# Designing a binder for Veg protein, one substitution at a time

The target was Veg protein, with this sequence: MSTRLTLNSIRKSIEDHVGEKVKLRANGGRKKILENEGILESVHPSIFVVRLQKDTQRKVTYSYSDVLTKTVQLDFVG

The starting binder was a 76-residue miniprotein: DPNMSLKQAKRWIVRNYPRLRPAIRQHDYRRIRRIARRIIRVGRKHPHLDNLAQLLVEMAQEVIKDVDVIERSEAQ

Co-folded model of the target and the binder:
């Protein structure tokens, strides 16, 4: 399976959730889980943007490769 | 760099592409463009890159396009 096809599949699964609340889980090493919550603000061909709940003036951006490698995990919860 | 061999170019691209991640995460548009443009320049000078290095060059091109869209939307 090509990496390009997998990245495209990840993007398509995320783009249906624009505007929705998302929980971000990043593996901080040594079994630490770093969690943030926000709104999936925009989706682009290679990257997506989340506006953070705890500091609404801040955005974080991730690539779909970050999702592929599980550097960040998304959970779309209402 | 015109003196960079094909093997050196591949290694350089693979080593430097991950530097985009923190710049992307921080919305550092100038740094994103600087890193991505250098990756693209090396790729243009070495048209026989292997599949991985070629994919990374293409992804850098897509990132610049996305940054342009995001930056424009934030200016409104």
């Amino acid at each position: 399976m090509s990496t390009r096809l997998t990245l495209n599949s990840i993007r398509k699964s995320i783009e249906d959730h624009v505007g929705e609340k998302v929980k971000l889980r990043a593996n901080g090493g040594r079994k630490k889980i770093l969690e943030n919550e926000g709104i999936l603000e925009s989706v682009h061909p290679s990257i997506f943007v989340v506006r953070l709940q705890k500091d609404t003036q801040r955005k974080v951006t991730y690539s779909y490769s970050d999702v592929l490698t599980k550097t960040v995990q998304l959970d779309f919860v209402g | 760099d015109p003196n960079m061999s094909l093997k050196q170019a591949k290694r350089w691209i693979v080593r430097n592409y991950p530097r985009l991640r923190p710049a992307i995460r921080q919305h550092d548009y100038r740094r994103i463009r600087r890193i991505a443009r250098r990756i693209i320049r090396v790729g243009r000078k070495h048209p026989h890159l292997d599949n991985l290095a070629q994919l990374l060059v293409e992804m850098a091109q897509e990132v610049i396009k996305d940054v342009d869209v995001i930056e424009r939307s934030e200016a409104q």

Every structure and every outcome described here was computed, not measured, so real experiments could disagree with any of these predictions.

## Helix 3 and the loop before it

The first step made two substitutions on the binder's helix 3, E62R + I70V. Together they were predicted to be deleterious, and the starting design stayed as the incumbent. E62R replaced a negative side chain with a positive one, while I70V only trimmed a hydrophobic side chain. Neither the old nor the new binder had a reliably predicted placement on the target, so no contact explains the drop. Nor can it be assigned to one substitution, since the two were never separated.

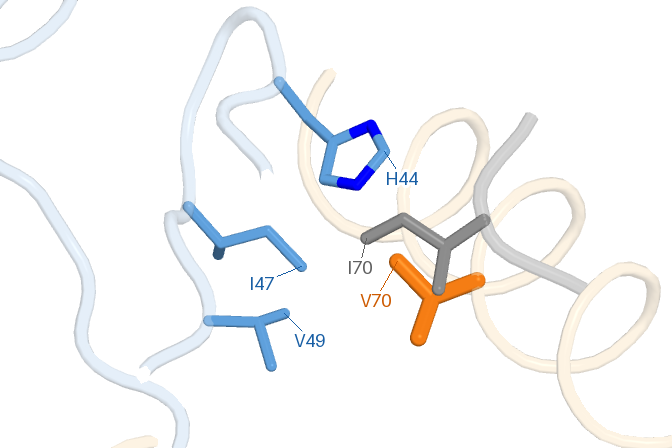
I70V on the binder, with the old side chain in gray, the new one in orange and the target's His44, Ile47 and Val49 in blue. These views use one predicted model apiece and draw its polar contacts as dashes; the description keeps to bonds found in a majority of the models.

The next step was H48D, in the loop that leads into helix 3. It was predicted to be neutral, and the incumbent was kept. Aspartate is smaller than histidine and carries a negative charge, yet the change made no real difference to the prediction. The placement was still uncertain on both sides of the comparison, so this says little about what position 48 does.

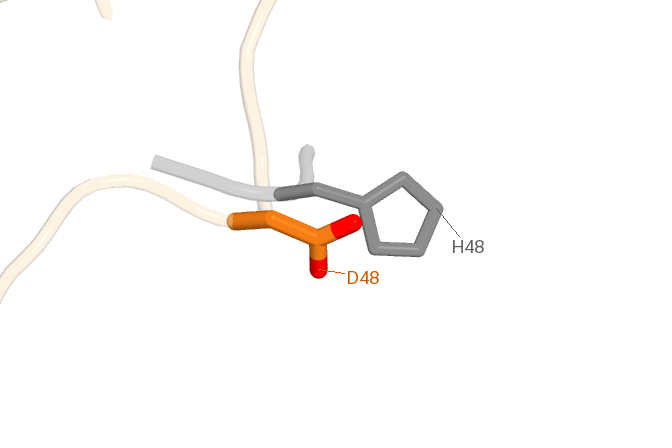
H48D on the binder, where no target residue is close enough to be drawn.

E58I came next, back on helix 3. This substitution was predicted to weaken binding, a plain loss, and it was not carried forward. A negatively charged glutamate had become a hydrophobic isoleucine. With no dependable placement before or after, the contacts could not say why. Position 58 came up again later, when there was more to see.

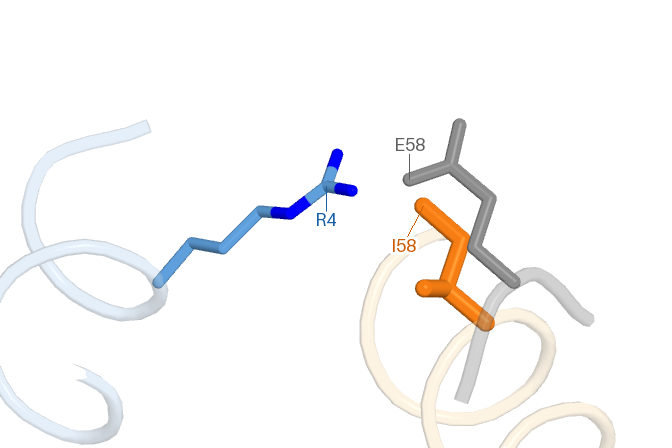
E58I on the binder, with the target's Arg4.

## Helix 1 and its partners on helix 3

The following step changed two neighbors on helix 1, Y17F + P18T. The pair was predicted to be strongly beneficial and became the new incumbent. For the first time the model placed the binder on the target with confidence. Even so, the new Phe17 made only slight contact with the target's Ser65, and Thr18 had no lasting contact at all. The gain therefore probably did not come from direct contact at these two positions. One possible reason is that proline fits poorly inside a helix, so removing it may have helped helix 1 hold its shape. The two substitutions were not tested apart, so neither can claim the credit.

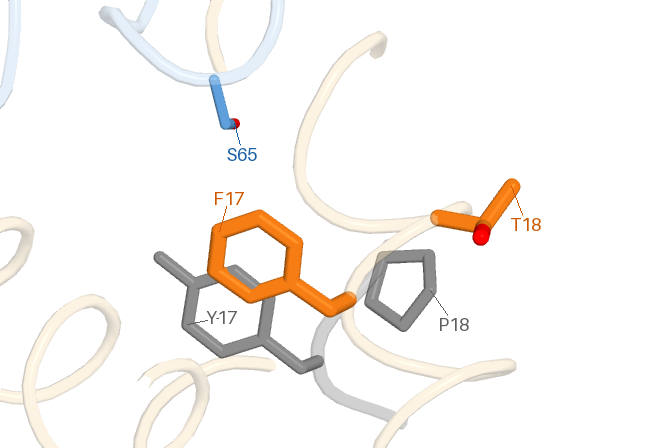
Y17F and P18T on the binder, with the target's Ser65.

With a placement to work from, the next step returned to helix 3 with E58D + E62P. The outcome was predicted to be strongly deleterious, and the incumbent stood. In the incumbent, the binder's Glu58 formed a salt bridge with the target's Arg4, and Glu62 lightly touched the target's Pro45 and Ser46. In the variant, neither position had a contact that could be trusted. Aspartate keeps the negative charge but is shorter, and proline tends to disrupt a helix, so either change could have contributed. The step does not show which one mattered more.

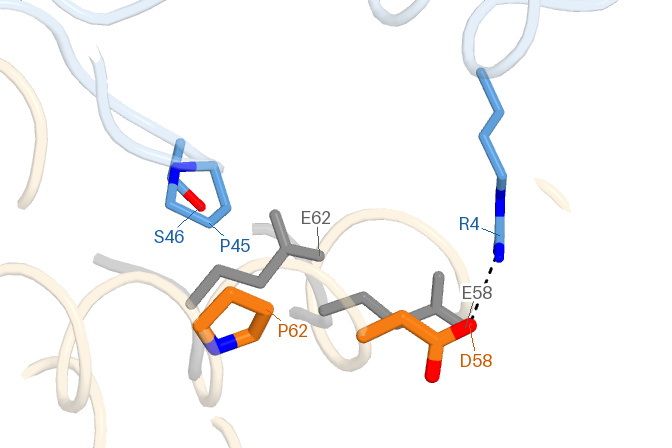
E58D and E62P on the binder, with the target's Arg4, Pro45 and Ser46.

R25K + E62Q then paired a helix 1 position with a helix 3 position. The pair was predicted to be neutral and was not carried forward. Arg25 had rested against the target's Tyr62, and Lys25 did the same. Gln62 sat more fully against Pro45 and Ser46 than Glu62 had. A likely reason for the small effect is that lysine keeps arginine's positive charge, while glutamine is close to glutamate in size. Two opposite effects could also have canceled out, and this step could not tell.

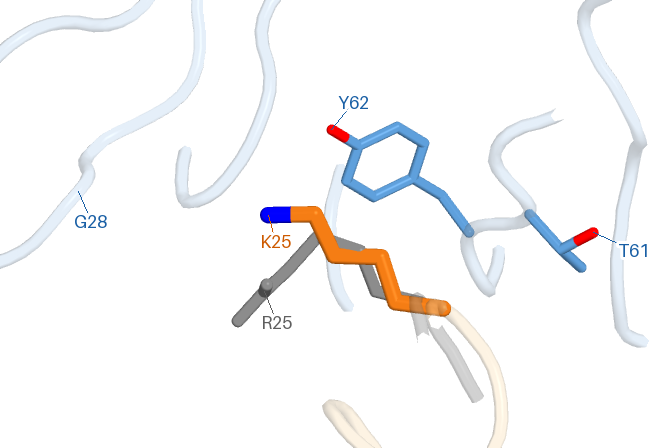
R25K on the binder, with the target's Gly28, Thr61 and Tyr62.

## Along the helices and into the first loop

At L52F, near the start of helix 3, the prediction was again neutral, and the incumbent was kept. Neither Leu52 nor Phe52 had a lasting contact with the target. Enlarging a hydrophobic side chain that does not meet the target would not be expected to change much.

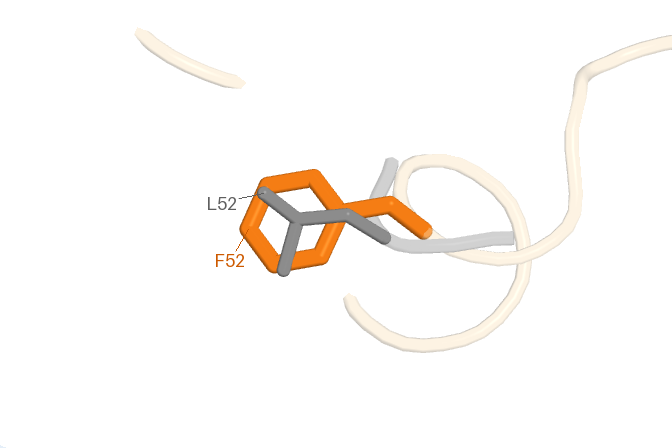
L52F on the binder, where no target residue is close enough to be drawn.

P22A, on helix 1, was predicted to strengthen binding by a large margin, and it became the new incumbent. Neither Pro22 nor Ala22 had a lasting contact with the target, so the benefit seems to have been indirect. Alanine suits a helix far better than proline does, which may have let the surrounding residues settle. Consistent with that, new contacts appeared elsewhere. The backbone of the binder's Ile24 now hydrogen-bonded to the target's Thr61, and Glu62 hydrogen-bonded to Ser46. The binder's Asp66 exchanged a hydrogen bond to Ser46 for one to the backbone of Ile47.

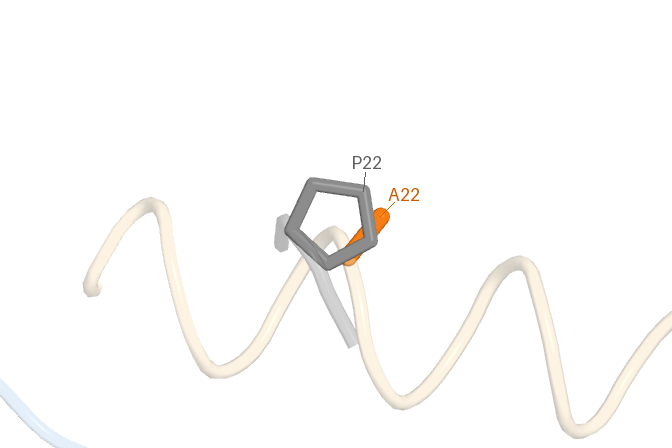
P22A on the binder, where no target residue is close enough to be drawn.

I24N + H27Q changed the end of helix 1 and the loop just after it. The pair was predicted to be strongly deleterious, and the incumbent remained. Ile24 had been nestled against the target's Ile47, Thr61 and Tyr62, with its backbone hydrogen-bonded to Thr61. Asn24 kept only its contact with Thr61 and lost that backbone bond. Gln27, by contrast, kept histidine's hydrogen bond to Thr61 and added contact with Lys59. The contacts suggest that putting a polar side chain where a hydrophobic one had been did the greater harm, but the two substitutions were not tested separately.

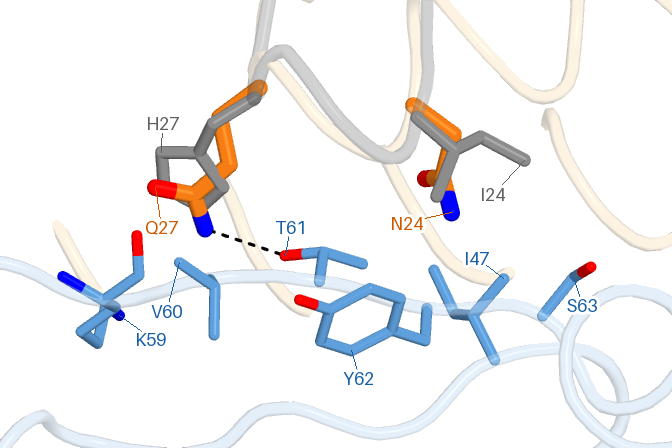
I24N and H27Q on the binder, with the target's Ile47, Lys59, Val60, Thr61, Tyr62 and Ser63.

V14I, farther back on helix 1, was predicted to be neutral and was not kept. Neither side chain had a lasting contact with the target, and the substitution only made a hydrophobic residue slightly larger.

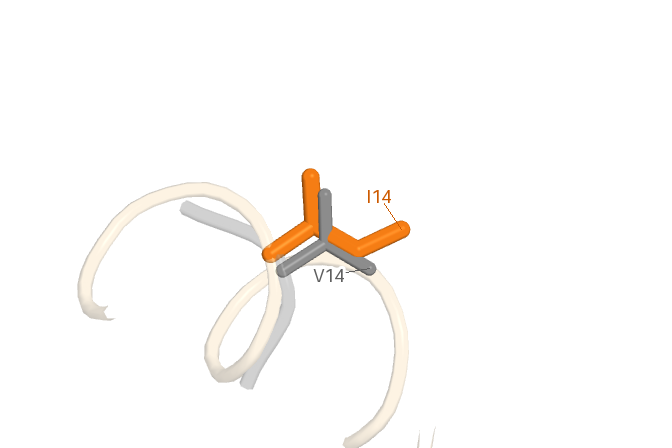
V14I on the binder, where no target residue is close enough to be drawn.

## Where helices 1 and 3 face the strands

R21N + V63G changed one residue on each of these helices. Together they were predicted to be beneficial, a clear gain though not a dramatic one, and they were carried forward as the new incumbent. Arg21 had formed a salt bridge with the target's Asp66 and hydrogen bonds with Thr69 and Thr71. Asn21 gave those up, hydrogen-bonding instead to Ser63 and Ser65 while resting against Asp66. Val63 had only grazed Ser46 and Ile47, whereas the backbone of Gly63 hydrogen-bonded to Ser46. Perhaps having no side chain at position 63 let the backbone come closer. The two changes arrived together, so the gain belongs to the pair.

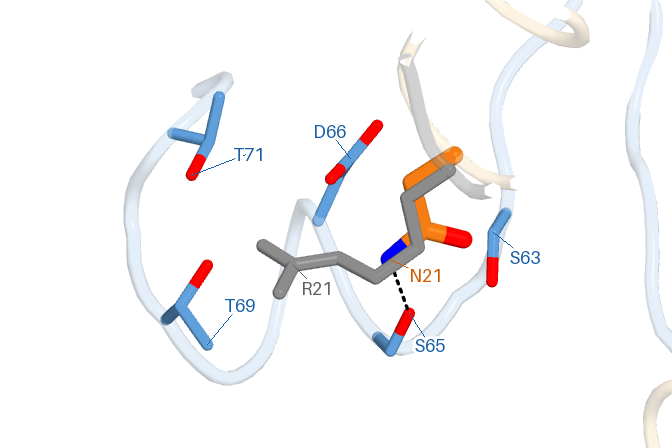
R21N on the binder, with the target's Ser63, Ser65, Asp66, Thr69 and Thr71.

At position 58 again, E58W was predicted to be deleterious, and the incumbent was kept. Glu58's salt bridge with the target's Arg4 was replaced by contact between Trp58 and the same arginine. His27 also gained contacts with Lys59 and Val60, but these did not make up the difference. The likely reason is the lost pairing of opposite charges, which a bulky aromatic ring did not replace.

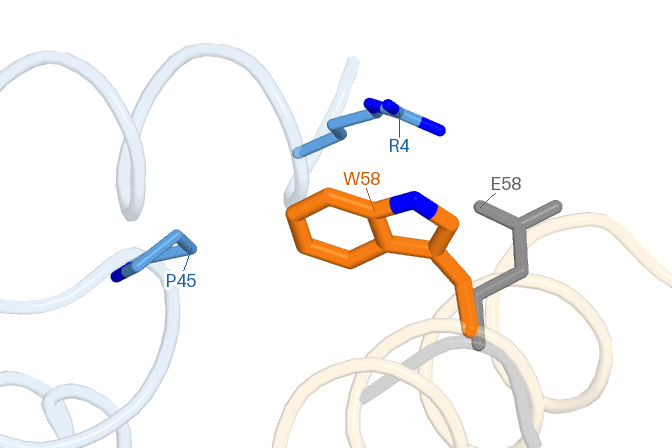
E58W on the binder, with the target's Arg4 and Pro45.

The next step, I24E + H27R, returned to the end of helix 1 and its loop. It was predicted to weaken binding severely, and the incumbent stood. The model no longer placed the binder with confidence, so Ile24's contacts and His27's hydrogen bond to Thr61 could not be relied on. A charged glutamate is probably a poor substitute for isoleucine beside Ile47 and Tyr62. The effect of H27R alone remains unknown.

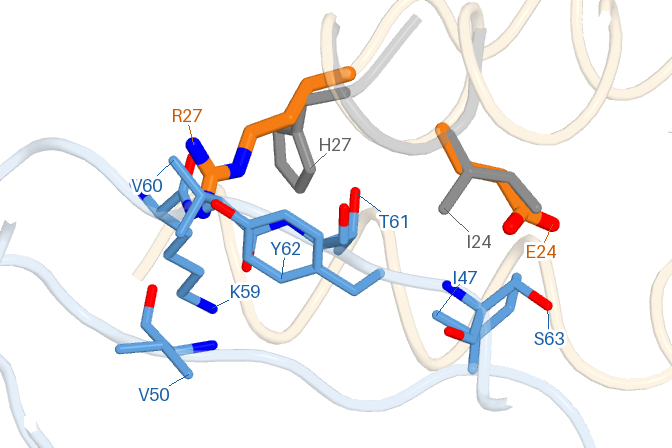
I24E and H27R on the binder, laid onto the earlier design's pose, with the target's Ile47, Val50, Lys59, Val60, Thr61, Tyr62 and Ser63.

## Position 17 and the far half of helix 3

F17S was tested alone and was predicted to be strongly deleterious, so Phe17 stayed. Phe17 had made only light contact with the target's Ser63 and Ser65, and Ser17 had no lasting contact. The larger change was that the whole binder shifted. Asn21 lost its hydrogen bond to Ser63 and its contact with Asp66, and Ile24 came away from Ile47. New contacts from Val14, Leu52 and Leu55 did not compensate. A small polar serine may not fill the space of a large aromatic ring, though Phe17's few contacts do not fully explain so large a loss.

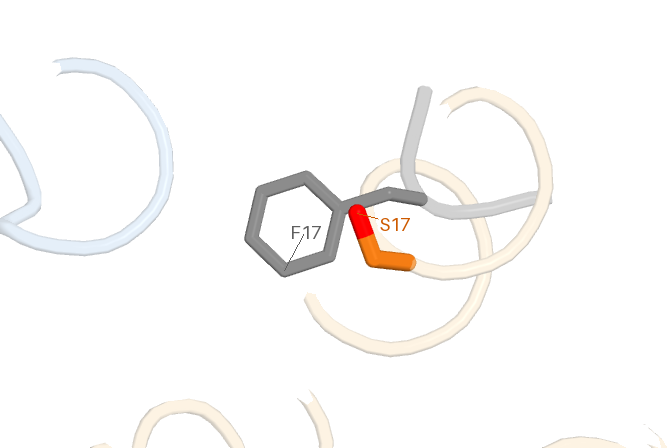
F17S, with the old binder laid onto the new pose, where no target residue is close enough to be drawn.

D66K, on helix 3, was also predicted to be strongly deleterious, and the incumbent was kept. The binder's Asp66 had rested against the target's His44 and Ile47 and hydrogen-bonded to Ser46 and to the backbones of Ser46 and Ile47. With Lys66, the confident placement was lost. The likely cause is the replacement of a small negative side chain with a long positive one.

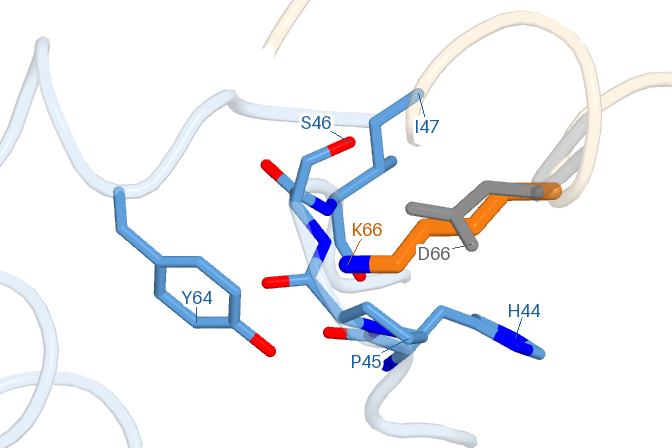
D66K on the binder, laid onto the earlier design's pose, with the target's His44, Pro45, Ser46, Ile47 and Tyr64.

F17L + D66Y revisited both of these positions. The outcome was again predicted to be strongly deleterious, with no dependable placement, and nothing was carried forward. Tyrosine also removes the small negative side chain at 66, so the result fits the previous step. Whether leucine could serve at position 17 stays open, because F17L was not tested alone.

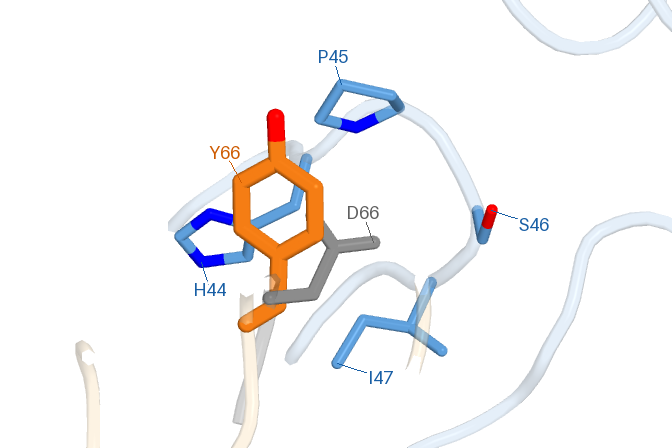
D66Y on the binder, with the target's His44, Pro45, Ser46 and Ile47.

V67F, next door on helix 3, was predicted to weaken binding greatly, and Val67 was retained. Phe67 actually touched more of the target, reaching Ile47 and Thr61 where Val67 had only brushed Ile47. Yet Asn21 lost its hydrogen bond to Ser63, Arg25 lost contact with Thr71, and Gly63's backbone lost its bond to Ser46. The larger ring may have pushed its neighbors out of place.

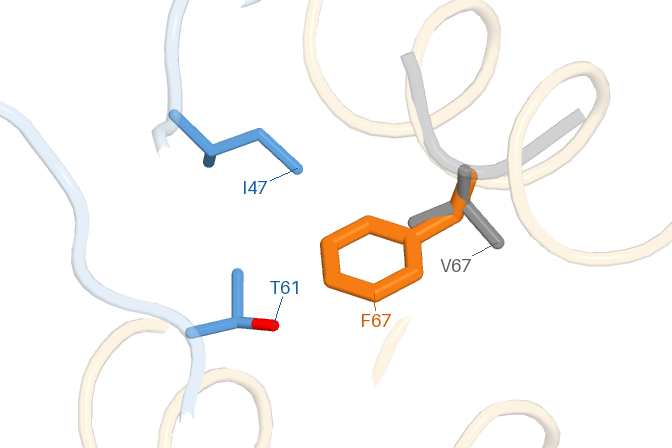
V67F on the binder, with the target's Ile47 and Thr61.

The incumbent at this point was the overall best design. It carried Y17F, P18T, R21N, P22A and V63G, and was predicted to bind far better than the start: DPNMSLKQAKRWIVRNFTRLNAAIRQHDYRRIRRIARRIIRVGRKHPHLDNLAQLLVEMAQEGIKDVDVIERSEAQ

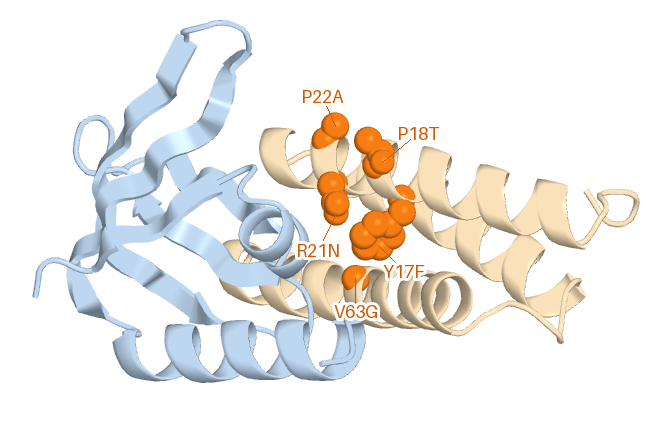
The whole final complex, with the target in pale blue, the binder in pale orange and the side chains that differ from the start as orange spheres.

## What this target wants from a binder

The predictions favor a hydrophobic residue at position 24, against the target's Ile47, Thr61 and Tyr62. Asparagine and glutamate both fared badly there, though each was tested alongside a change at His27. They favor aspartate at position 66, bonded to Ser46 and Ile47. They also favor glutamate at position 58, opposite Arg4: isoleucine and tryptophan were each worse alone, and aspartate failed in a pair.

Phenylalanine at position 17 looks important even with little direct contact, and serine is best avoided there. Asparagine at 21 and glycine at 63 worked as a pair. Alanine is favored over proline at 22, and threonine replaced proline at 18 in a winning pair, so prolines inside these helices deserve suspicion. At 67, valine is preferred to phenylalanine, a reminder that more contact at one position can cost contacts at others.

Several modelled contacts were never tested directly: Leu55 against Thr3 and Arg4, Met59 against Leu7, and Glu74 in a salt bridge with Lys59. Ile70, set against His44, Ile47 and Val49, was changed only once, in a pair and before there was a confident placement. Keeping these residues is reasonable, but the evidence is thinner. Positions 14, 48 and 52 tolerated the single changes tried, so they appear to offer little leverage.